# Changing a nanobody at its interface with phycocyanin subunit alpha

Our starting design is a 114-residue nanobody set against the alpha subunit of phycocyanin, a light-harvesting protein, from Geminocystaceae.

Target: MKTRLSDNLKLDNLVNYYRKASTRLNAAKNLSEREHQLAVECSLFILQKFPEYEKKEQWKQVCIRDIQYFIRCITYCLVADSTEPIDNYLLNGLKELYQSLGLSFSCCISALEFLKKNNELVKSEAEEVTFYIDYLLKSLS

Starting nanobody: QVQLVESGGGLVQAEGSLRLSCLVSGDTFSDYQMGWYRQAPGKQREFVARILLDGSTLYADSVRGRFTISKDNSKKTLYLQMGSLQPEDTAVYYCRLGGDELYWGQGTQVTVSS

The predicted pose of the binder on its target:
């Protein structure tokens, strides 16, 4: 009894670990496959919310590129099971992105909120993505 | 189980109008993110229009001002009103719902002749 209970507890911990890892990697795969679609939709959302950007030359292409960069960093975090890609690549370079691209802090927040709410992932995968988006939102505020 | 039934497609002259409908069976209509996508022959499926969870609408640049997405919760139906149709709008149009599961309709053909 005790041995089977102990073995079941160890097996349950290992199974739970693999289940969480599988969900995280599936989220990364699905998010990566939808990267361009989500970036395009997100850029349209941003333009609708901040219509003054329609007047800026090449704004749409630049915005899509930046949102793809956000999505890609989140995907790397999911694969690595770590915030390090956000810390090392996104947050360290964010000031240069704002100055180079003309995107405001408010645009970045709005883009991340869109990605959190409208990624069309299944609930368990969306929760994995939400962790990293919330991390990024907190780091920006 | 959720089923999607699209209707309203057909052949129309350029500058004409069509209204597409997507009837959703099931109990959870109001909980879904809802949208229309299309696929022209030999091309990838592309975004057309979407209703976000907060009720706001989003359109591809190519259809903005010509198409209107809407829904009727009491009829569990998603609509796409298409105006000023051009030959470039010729495609199979798909209804899509996203939530705990992702659902696609079977598609309805829209053909715009010059």
């Amino acid at each position: 009894m005790k041995t089977r209970l102990s073995d079941n507890l160890k097996l349950d911990n290992l199974v739970n670990y693999y289940r969480k890892a599988s969900t995280r990697l599936n989220a990364a795969k699905n998010l990566s496959e939808r990267e361009h679609q989500l970036a395009v939709e997100c850029s349209l959302f941003i333009l609708q919310k901040f219509p003054e950007y329609e007047k800026k030359e090449q704004w749409k292409q630049v915005c899509i590129r930046d949102i793809q960069y956000f999505i890609r960093c989140i995907t790397y975090c999911l694969v690595a099971d770590s915030t390090e890609p956000i810390d090392n690549y996104l947050l360290n370079g964010l000031k240069e992105l704002y100055q180079s691209l003309g995107l405001s802090f408010s645009c970045c927040i709005s883009a991340l909120e869109f990605l959190k709410k409208n990624n069309e992932l299944v609930k368990s995968e969306a929760e994995e993505v939400t962790f990293y988006i919330d991390y990024l939102l907190k780091s920006l505020s | 189980q959720v089923q999607l039934v699209e209707s309203g497609g057909g052949l129309v002259q350029a500058e004409g109008s069509l209204r597409l409908s997507c009837l959703v069976s099931g109990d959870t209509f109001s909980d879904y993110q809802m949208g229309w996508y299309r696929q022209a022959p030999g091309k990838q499926r592309e975004f057309v229009a979407r209703i976000l969870l907060d009720g706001s609408t989003l359109y591809a640049d190519s259809v903005r001002g010509r198409f209107t997405i809407s829904k009727d919760n009491s009829k569990k139906t998603l609509y796409l009103q298409m105006g000023s149709l051009q030959p470039e709008d010729t495609a199979v149009y798909y209804c899509r719902l996203g939530g705990d599961e992702l659902y696609w309709g079977q598609g309805t053909q829209v053909t715009v002749s010059s």

Residues are numbered sequentially along each chain, without an antibody scheme. Every structure here, and every gain, loss or tie in binding, is computed rather than measured.

The nanobody engages through both loops and framework. Its F47, with L52 and L58 of CDR2, covers a patch formed by the target's E41, L44, F45 and F114. Its R50 forms salt bridges with target E41 and E120, and R96 of CDR3 also pairs with that E120. Binder Q33 hydrogen bonds to the backbone of target K117, and binder Y37 to target Q37 and E41. Farther out, the framework's D61 and R64 pair with the target's K60 and E54, respectively.

Each step changes the nanobody and compares the result with the template, meaning the best design so far.

## Q33R

Suppose you could order the Q33R variant: would it bind better or worse than the template? Far worse, by prediction. In CDR1, the glutamine hydrogen bonds to the backbone of target K117, but with arginine no reliable complex emerges. A longer, positive side chain may be hard to fit near that lysine.

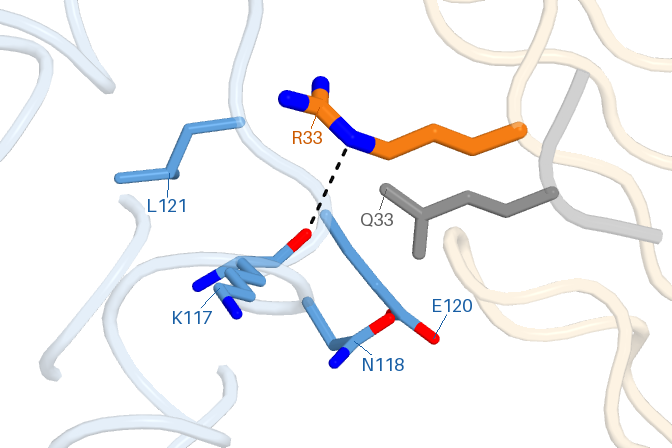
Q33R beside target K117, N118, E120 and L121, with the old side chain gray, the new one orange and the target's residues blue. The close-ups each come from a single predicted structure, whose polar contacts are dashed; the description keeps to bonds found in a majority of the models.

## L58F and G99V

Tighter or looser after L58F with G99V? Much looser, the model says, and the binding mode becomes uncertain. L58 rests against the target's E41, L44, F45 and F114, while G99 in CDR3 only grazes target L121 and V122. Both replacements add bulk, and either could cause crowding.

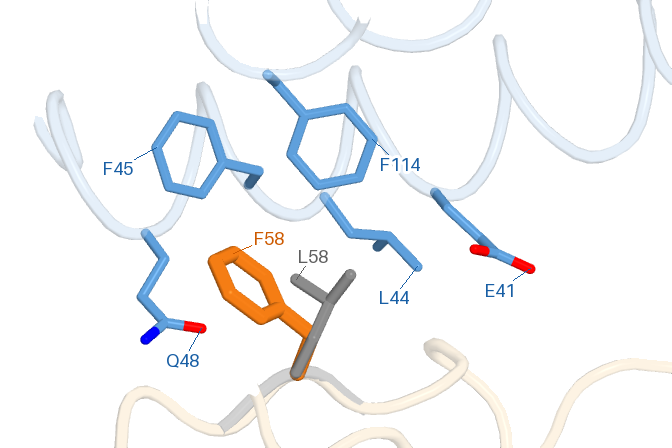
L58F, laid onto the earlier design's pose, with target E41, L44, F45, Q48 and F114.

## Y59F and D100I

Should the pair Y59F and D100I be avoided? No, it boosts predicted binding. Position 59 in CDR2 brushes target L44, and now Q48 too; position 100 in CDR3 skims target V122 and K123 before and after.

The clearer shifts lie elsewhere. Binder G99 gains a backbone-to-backbone hydrogen bond with target E120, and R96 settles against target R34. Binder Q33 trades its bond to target K117 for packing on E120, which binder L102 leaves. CDR3 seems to reseat, though this step cannot say which change is responsible. Both enter the template.

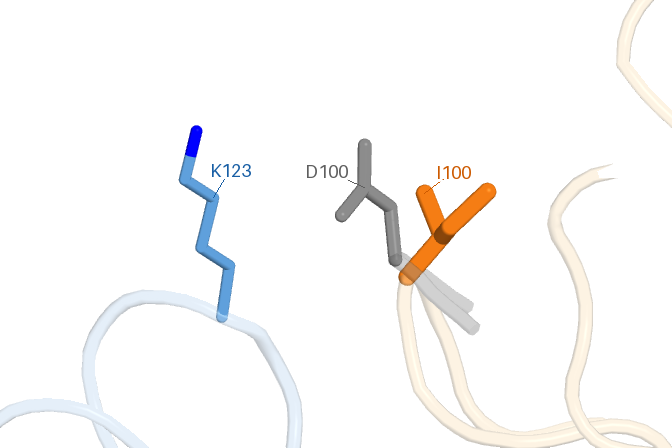
D100I near target K123.

## R96I and G99R

Would a variant with R96I and G99R outdo the template? It is predicted to fall far short, with no dependable placement. In the template, R96 and G99 both hold target E120, by salt bridge and backbone bond respectively. An arginine at 99 evidently does not make up for the one removed, and may do harm itself.

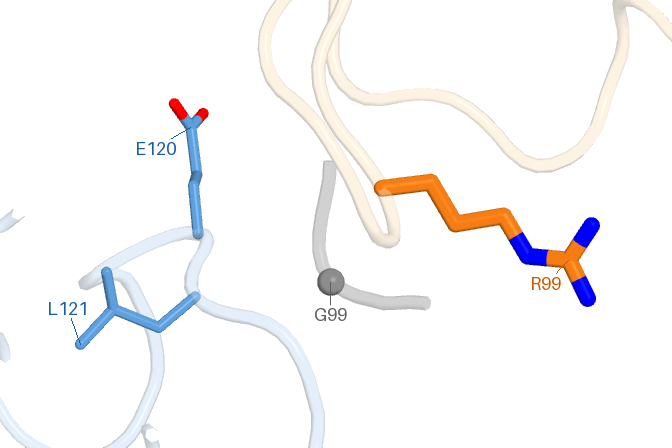
G99R with target E120 and L121.

## R50N and G98V

Do R50N and G98V tighten the grip or loosen it? They loosen it greatly in the prediction, leaving no trustworthy pose. R50 pairs with target E41 and E120 and bonds to the backbone of N118; asparagine has neither its charge nor its reach. Valine also adds bulk where G98 lightly meets target E120, so the cause remains ambiguous.

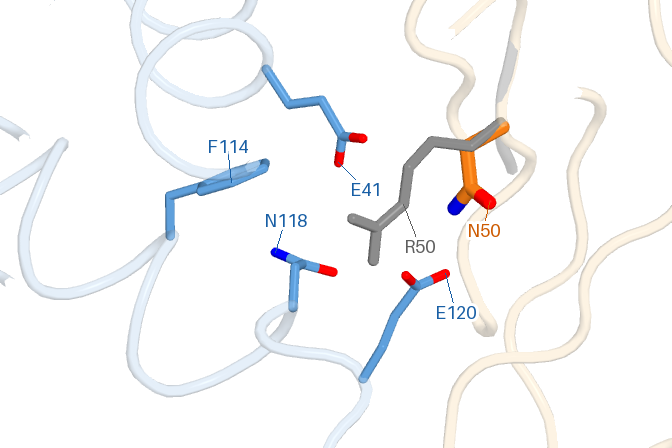
R50N, laid onto the earlier design's pose, with target E41, F114, N118 and E120.

## L53W

Is L53W a change to avoid? Not necessarily; predicted binding is about the same. The CDR2 leucine only skims target K117 and N118, whereas tryptophan lies against K117 and bonds through its backbone to N118. Meanwhile, binder Y37 and R96 lose their packing on target Q37 and R34, respectively. Gains and losses may cancel, and the template keeps leucine.

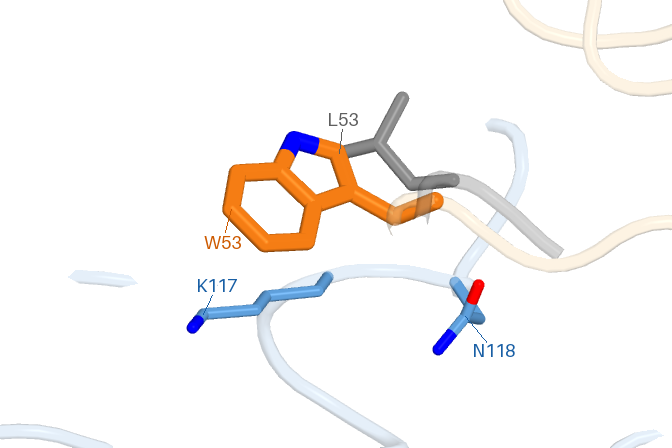
L53W beside target K117 and N118.

## I100D

If you ordered I100D, restoring the aspartate while keeping F59, should you expect better or worse binding? Worse, according to the model. Either residue makes only glancing contact with target V122 and K123. With aspartate, however, binder G99 loses its bond to target E120 and R96 its packing on target R34, although binder L58 picks up target Q48.

This isolates a benefit of I100, which probably acts through the seating of CDR3. The isoleucine stays.

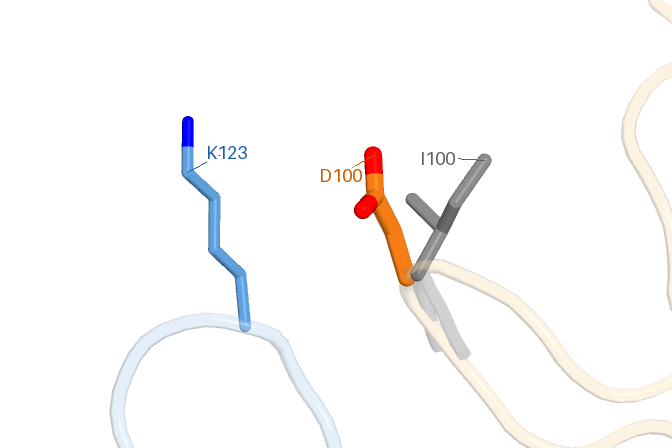
I100D near target K123.

## R96A

Tighter or looser after R96A? Far looser, as computed, with no convincing complex. Alanine relieves the closeness of two positive charges, binder R96 and target R34, but gives up the packing and the salt bridge to target E120. Those interactions apparently outweigh any repulsion, which also fits the result with R96I.

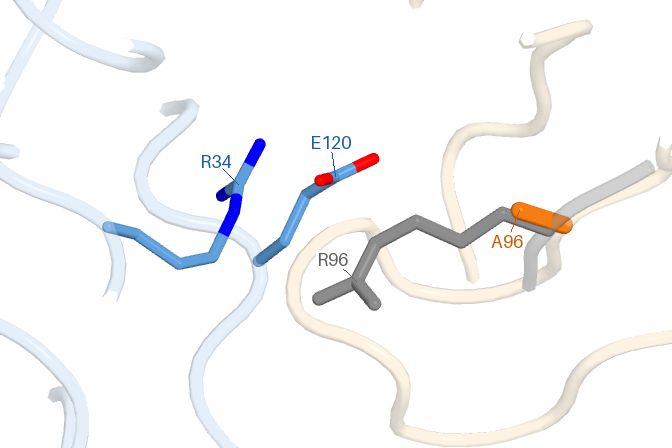
R96A, laid onto the earlier design's pose, with target R34 and E120.

## G98N

Should we steer clear of G98N? Yes, predicted binding drops sharply and the pose is in doubt. G98 scarcely meets target E120, so lost contacts explain little. The loop may need glycine's small size or unusual backbone angles, which the earlier valine also lacks.

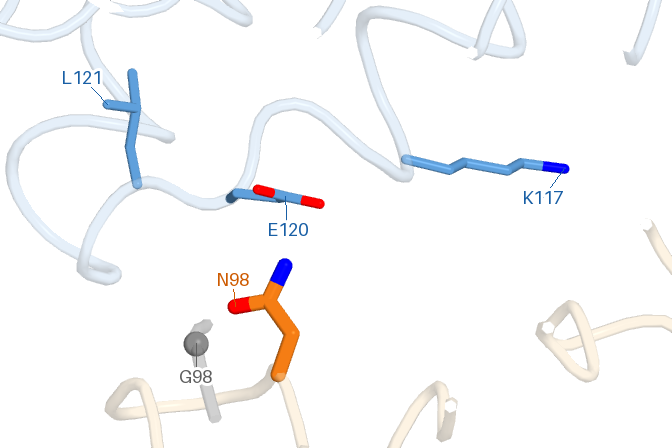
G98N with target K117, E120 and L121.

## R50F and F59H

Is a variant carrying R50F and F59H a better or worse prospect than the template? Much worse, by prediction, with no settled way of docking. Phenylalanine cannot reproduce R50's salt bridges to target E41 and E120, while histidine replaces a ring with only slight contact to target L44 and Q48. Position 50 is the likelier cause, but the two are not separated.

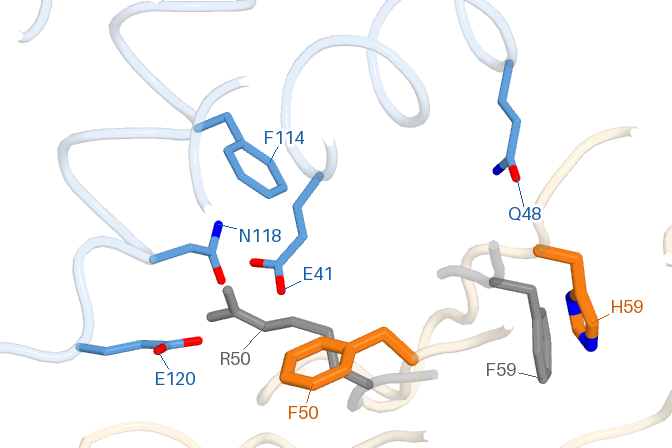
R50F and F59H with target E41, Q48, F114, N118 and E120.

## G99S

Does G99S make binding tighter or looser? Much looser, the model estimates, and it cannot place the nanobody reliably. G99 bonds to target E120 through its backbone, which serine could do in principle. That even this small side chain is poorly tolerated suggests a tight space or a glycine-specific bend, consistent with the valine and arginine variants.

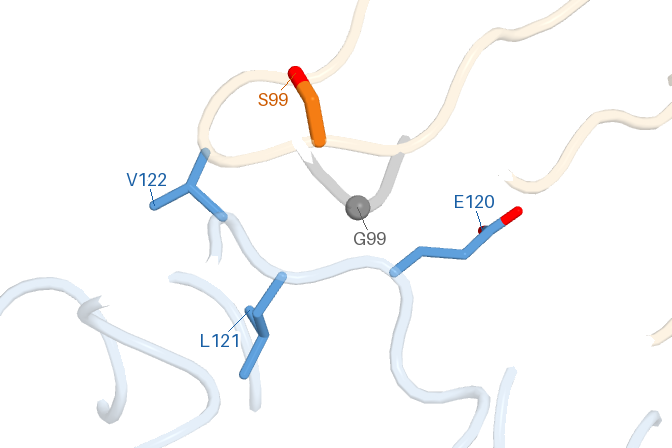
G99S, laid onto the earlier design's pose, with target E120, L121 and V122.

## L58F and L102D

Should L58F with L102D be avoided? Yes, expected binding falls steeply, and no credible pose remains. L102 in CDR3 now has no consistent target contact, whereas L58 sits on the patch around target F45 and F114. Suspicion falls on the ring at 58, though the new charge at 102 could disturb the loop.

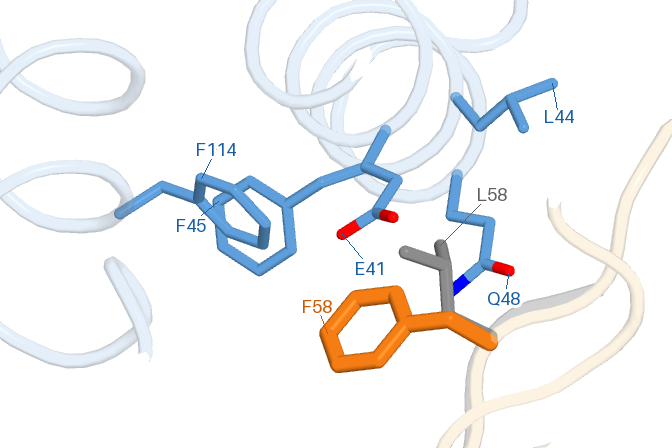
L58F, laid onto the earlier design's pose, with target E41, L44, F45, Q48 and F114.

## I100Q

Would ordering I100Q get you a better binder or a worse one? A worse one, by prediction. Glutamine still brushes target V122 but leaves K123, and binder R96 loses its packing on target R34. A neutral polar residue thus falls short just as aspartate does, suggesting that isoleucine's nonpolar, branched shape matters beyond removing a charge.

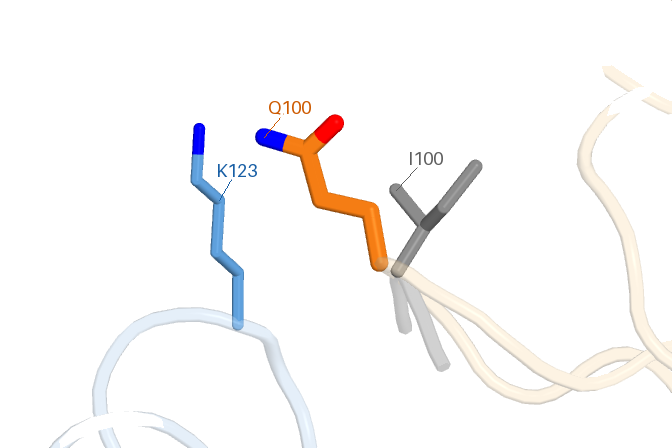
I100Q near target K123.

## Q33K

Tighter or looser with Q33K? Far looser in the model, which finds no secure pose. Q33 now rests on target E120, so lysine might seem a natural partner. But binder R50 and R96 already serve that glutamate, and target K117 is nearby. As with arginine, extra length and positive charge appear unwelcome.

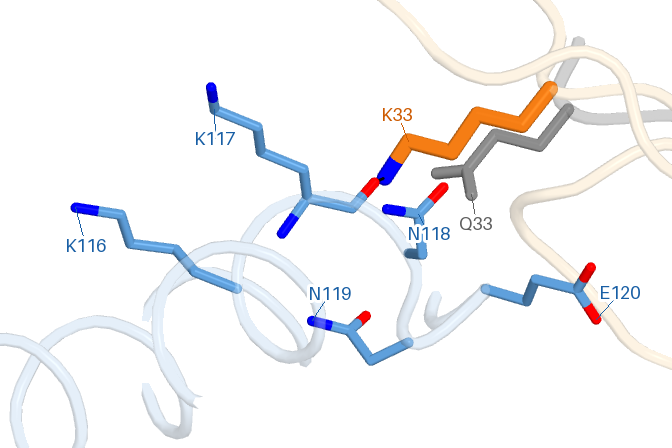
Q33K with target K116, K117, N118, N119 and E120.

## L58Y

Is L58Y best avoided? Yes, predicted binding falls a long way, without a clear docking position. Here position 58 changes alone. Leucine fits among target E41, L44, F45 and F114, and an aromatic ring is probably too large or too rigid there, in keeping with both L58F variants.

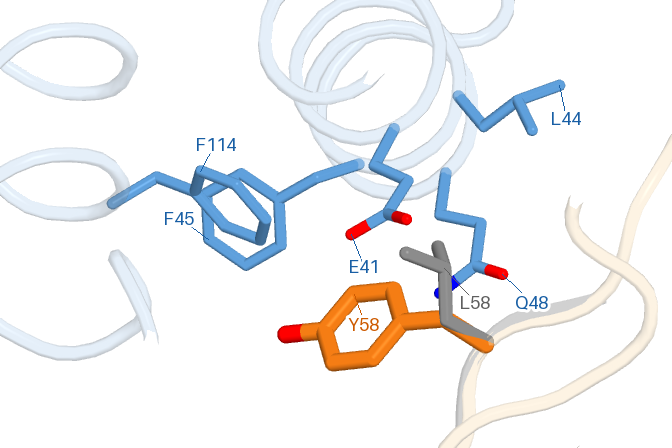
L58Y, laid onto the earlier design's pose, with target E41, L44, F45, Q48 and F114.

## T57S

Would the T57S variant bind better or worse than the template? Better; predicted binding improves. Both residues bond to target Q48 through the backbone, so the direct contact does not explain it. Binder L53 now lies against target K117, hinting that removing a methyl group lets CDR2 settle differently. S57 joins the template.

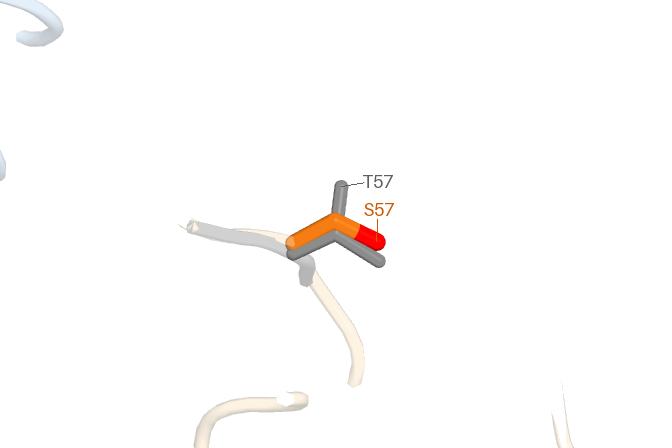
T57S, with no target residue close enough to be drawn.

## L53E

Tighter or looser after L53E? Tighter, as modelled. Glutamate keeps the packing on target K117 and the backbone bond to N118 that leucine has in this template. Its charge may suit the lysine, though no salt bridge appears.

Elsewhere, binder Y37 and R96 gain hydrogen bonds to target Q37, and F59 a backbone bond to target Q48, while R50 gives up its salt bridge to target E120. The benefit may come from this wider adjustment. E53 is carried forward.

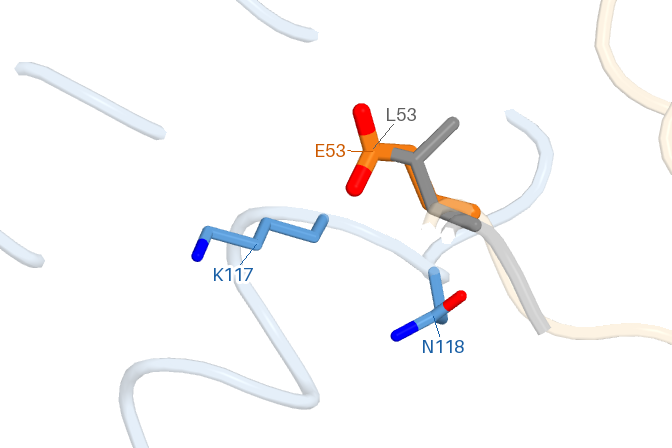
L53E beside target K117 and N118.

## R50H and L58N

Should R50H with L58N be avoided? Yes, computed binding drops heavily, and the complex is no longer well defined. Histidine is shorter than arginine and mostly uncharged, a poor substitute in the salt bridge to target E41. Asparagine puts a polar group where leucine meets target L44, F45 and F114. Either could account for the loss.

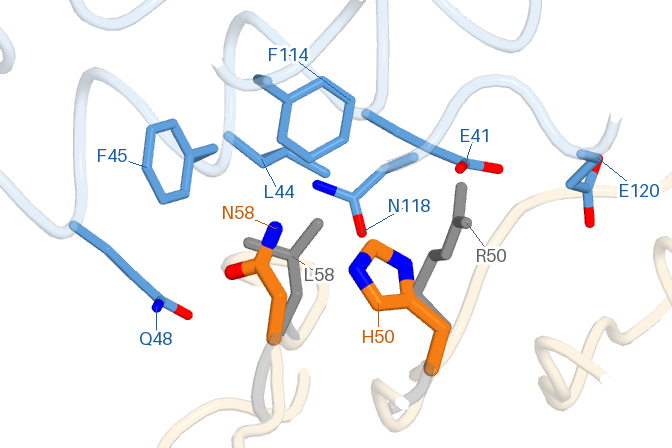
R50H and L58N, laid onto the earlier design's pose, with target E41, L44, F45, Q48, F114, N118 and E120.

## What this target wants from a binder

The best design carries L53E, T57S, Y59F and D100I. It has a confidently modelled interface and is predicted to bind far better than the start.

Final nanobody: QVQLVESGGGLVQAEGSLRLSCLVSGDTFSDYQMGWYRQAPGKQREFVARILEDGSSLFADSVRGRFTISKDNSKKTLYLQMGSLQPEDTAVYYCRLGGIELYWGQGTQVTVSS

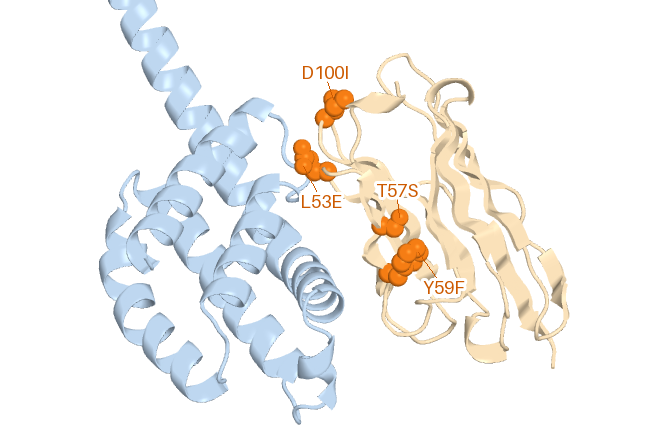
The whole final complex, with the target pale blue, the binder pale orange and the side chains that differ from the start as orange spheres.

On the target's helical patch of L44, F45 and F114, the predictions favor nonpolar cover from binder F47, L52 and L58, with leucine rather than an aromatic ring at 58. Beside it, target E41 takes a hydrogen bond from binder Y37 and a salt bridge from R50. Every variant replacing R50 fares badly, although each carries a second change.

At the target's loop around E120, they favor a salt bridge from binder R96, a neutral glutamine at 33, and glycines at 98 and 99, the latter bonding backbone to backbone. Avoid removing that arginine, adding positive charge at 33, or giving either glycine a side chain.

The predicted gains come from around this core: glutamate at 53 beside target K117, serine at 57, and isoleucine rather than a polar residue at 100. F59 travels with them, but its own contribution is untested. For this target, the predictions favor preserving the central contacts and tuning the neighboring positions that appear to seat the loops.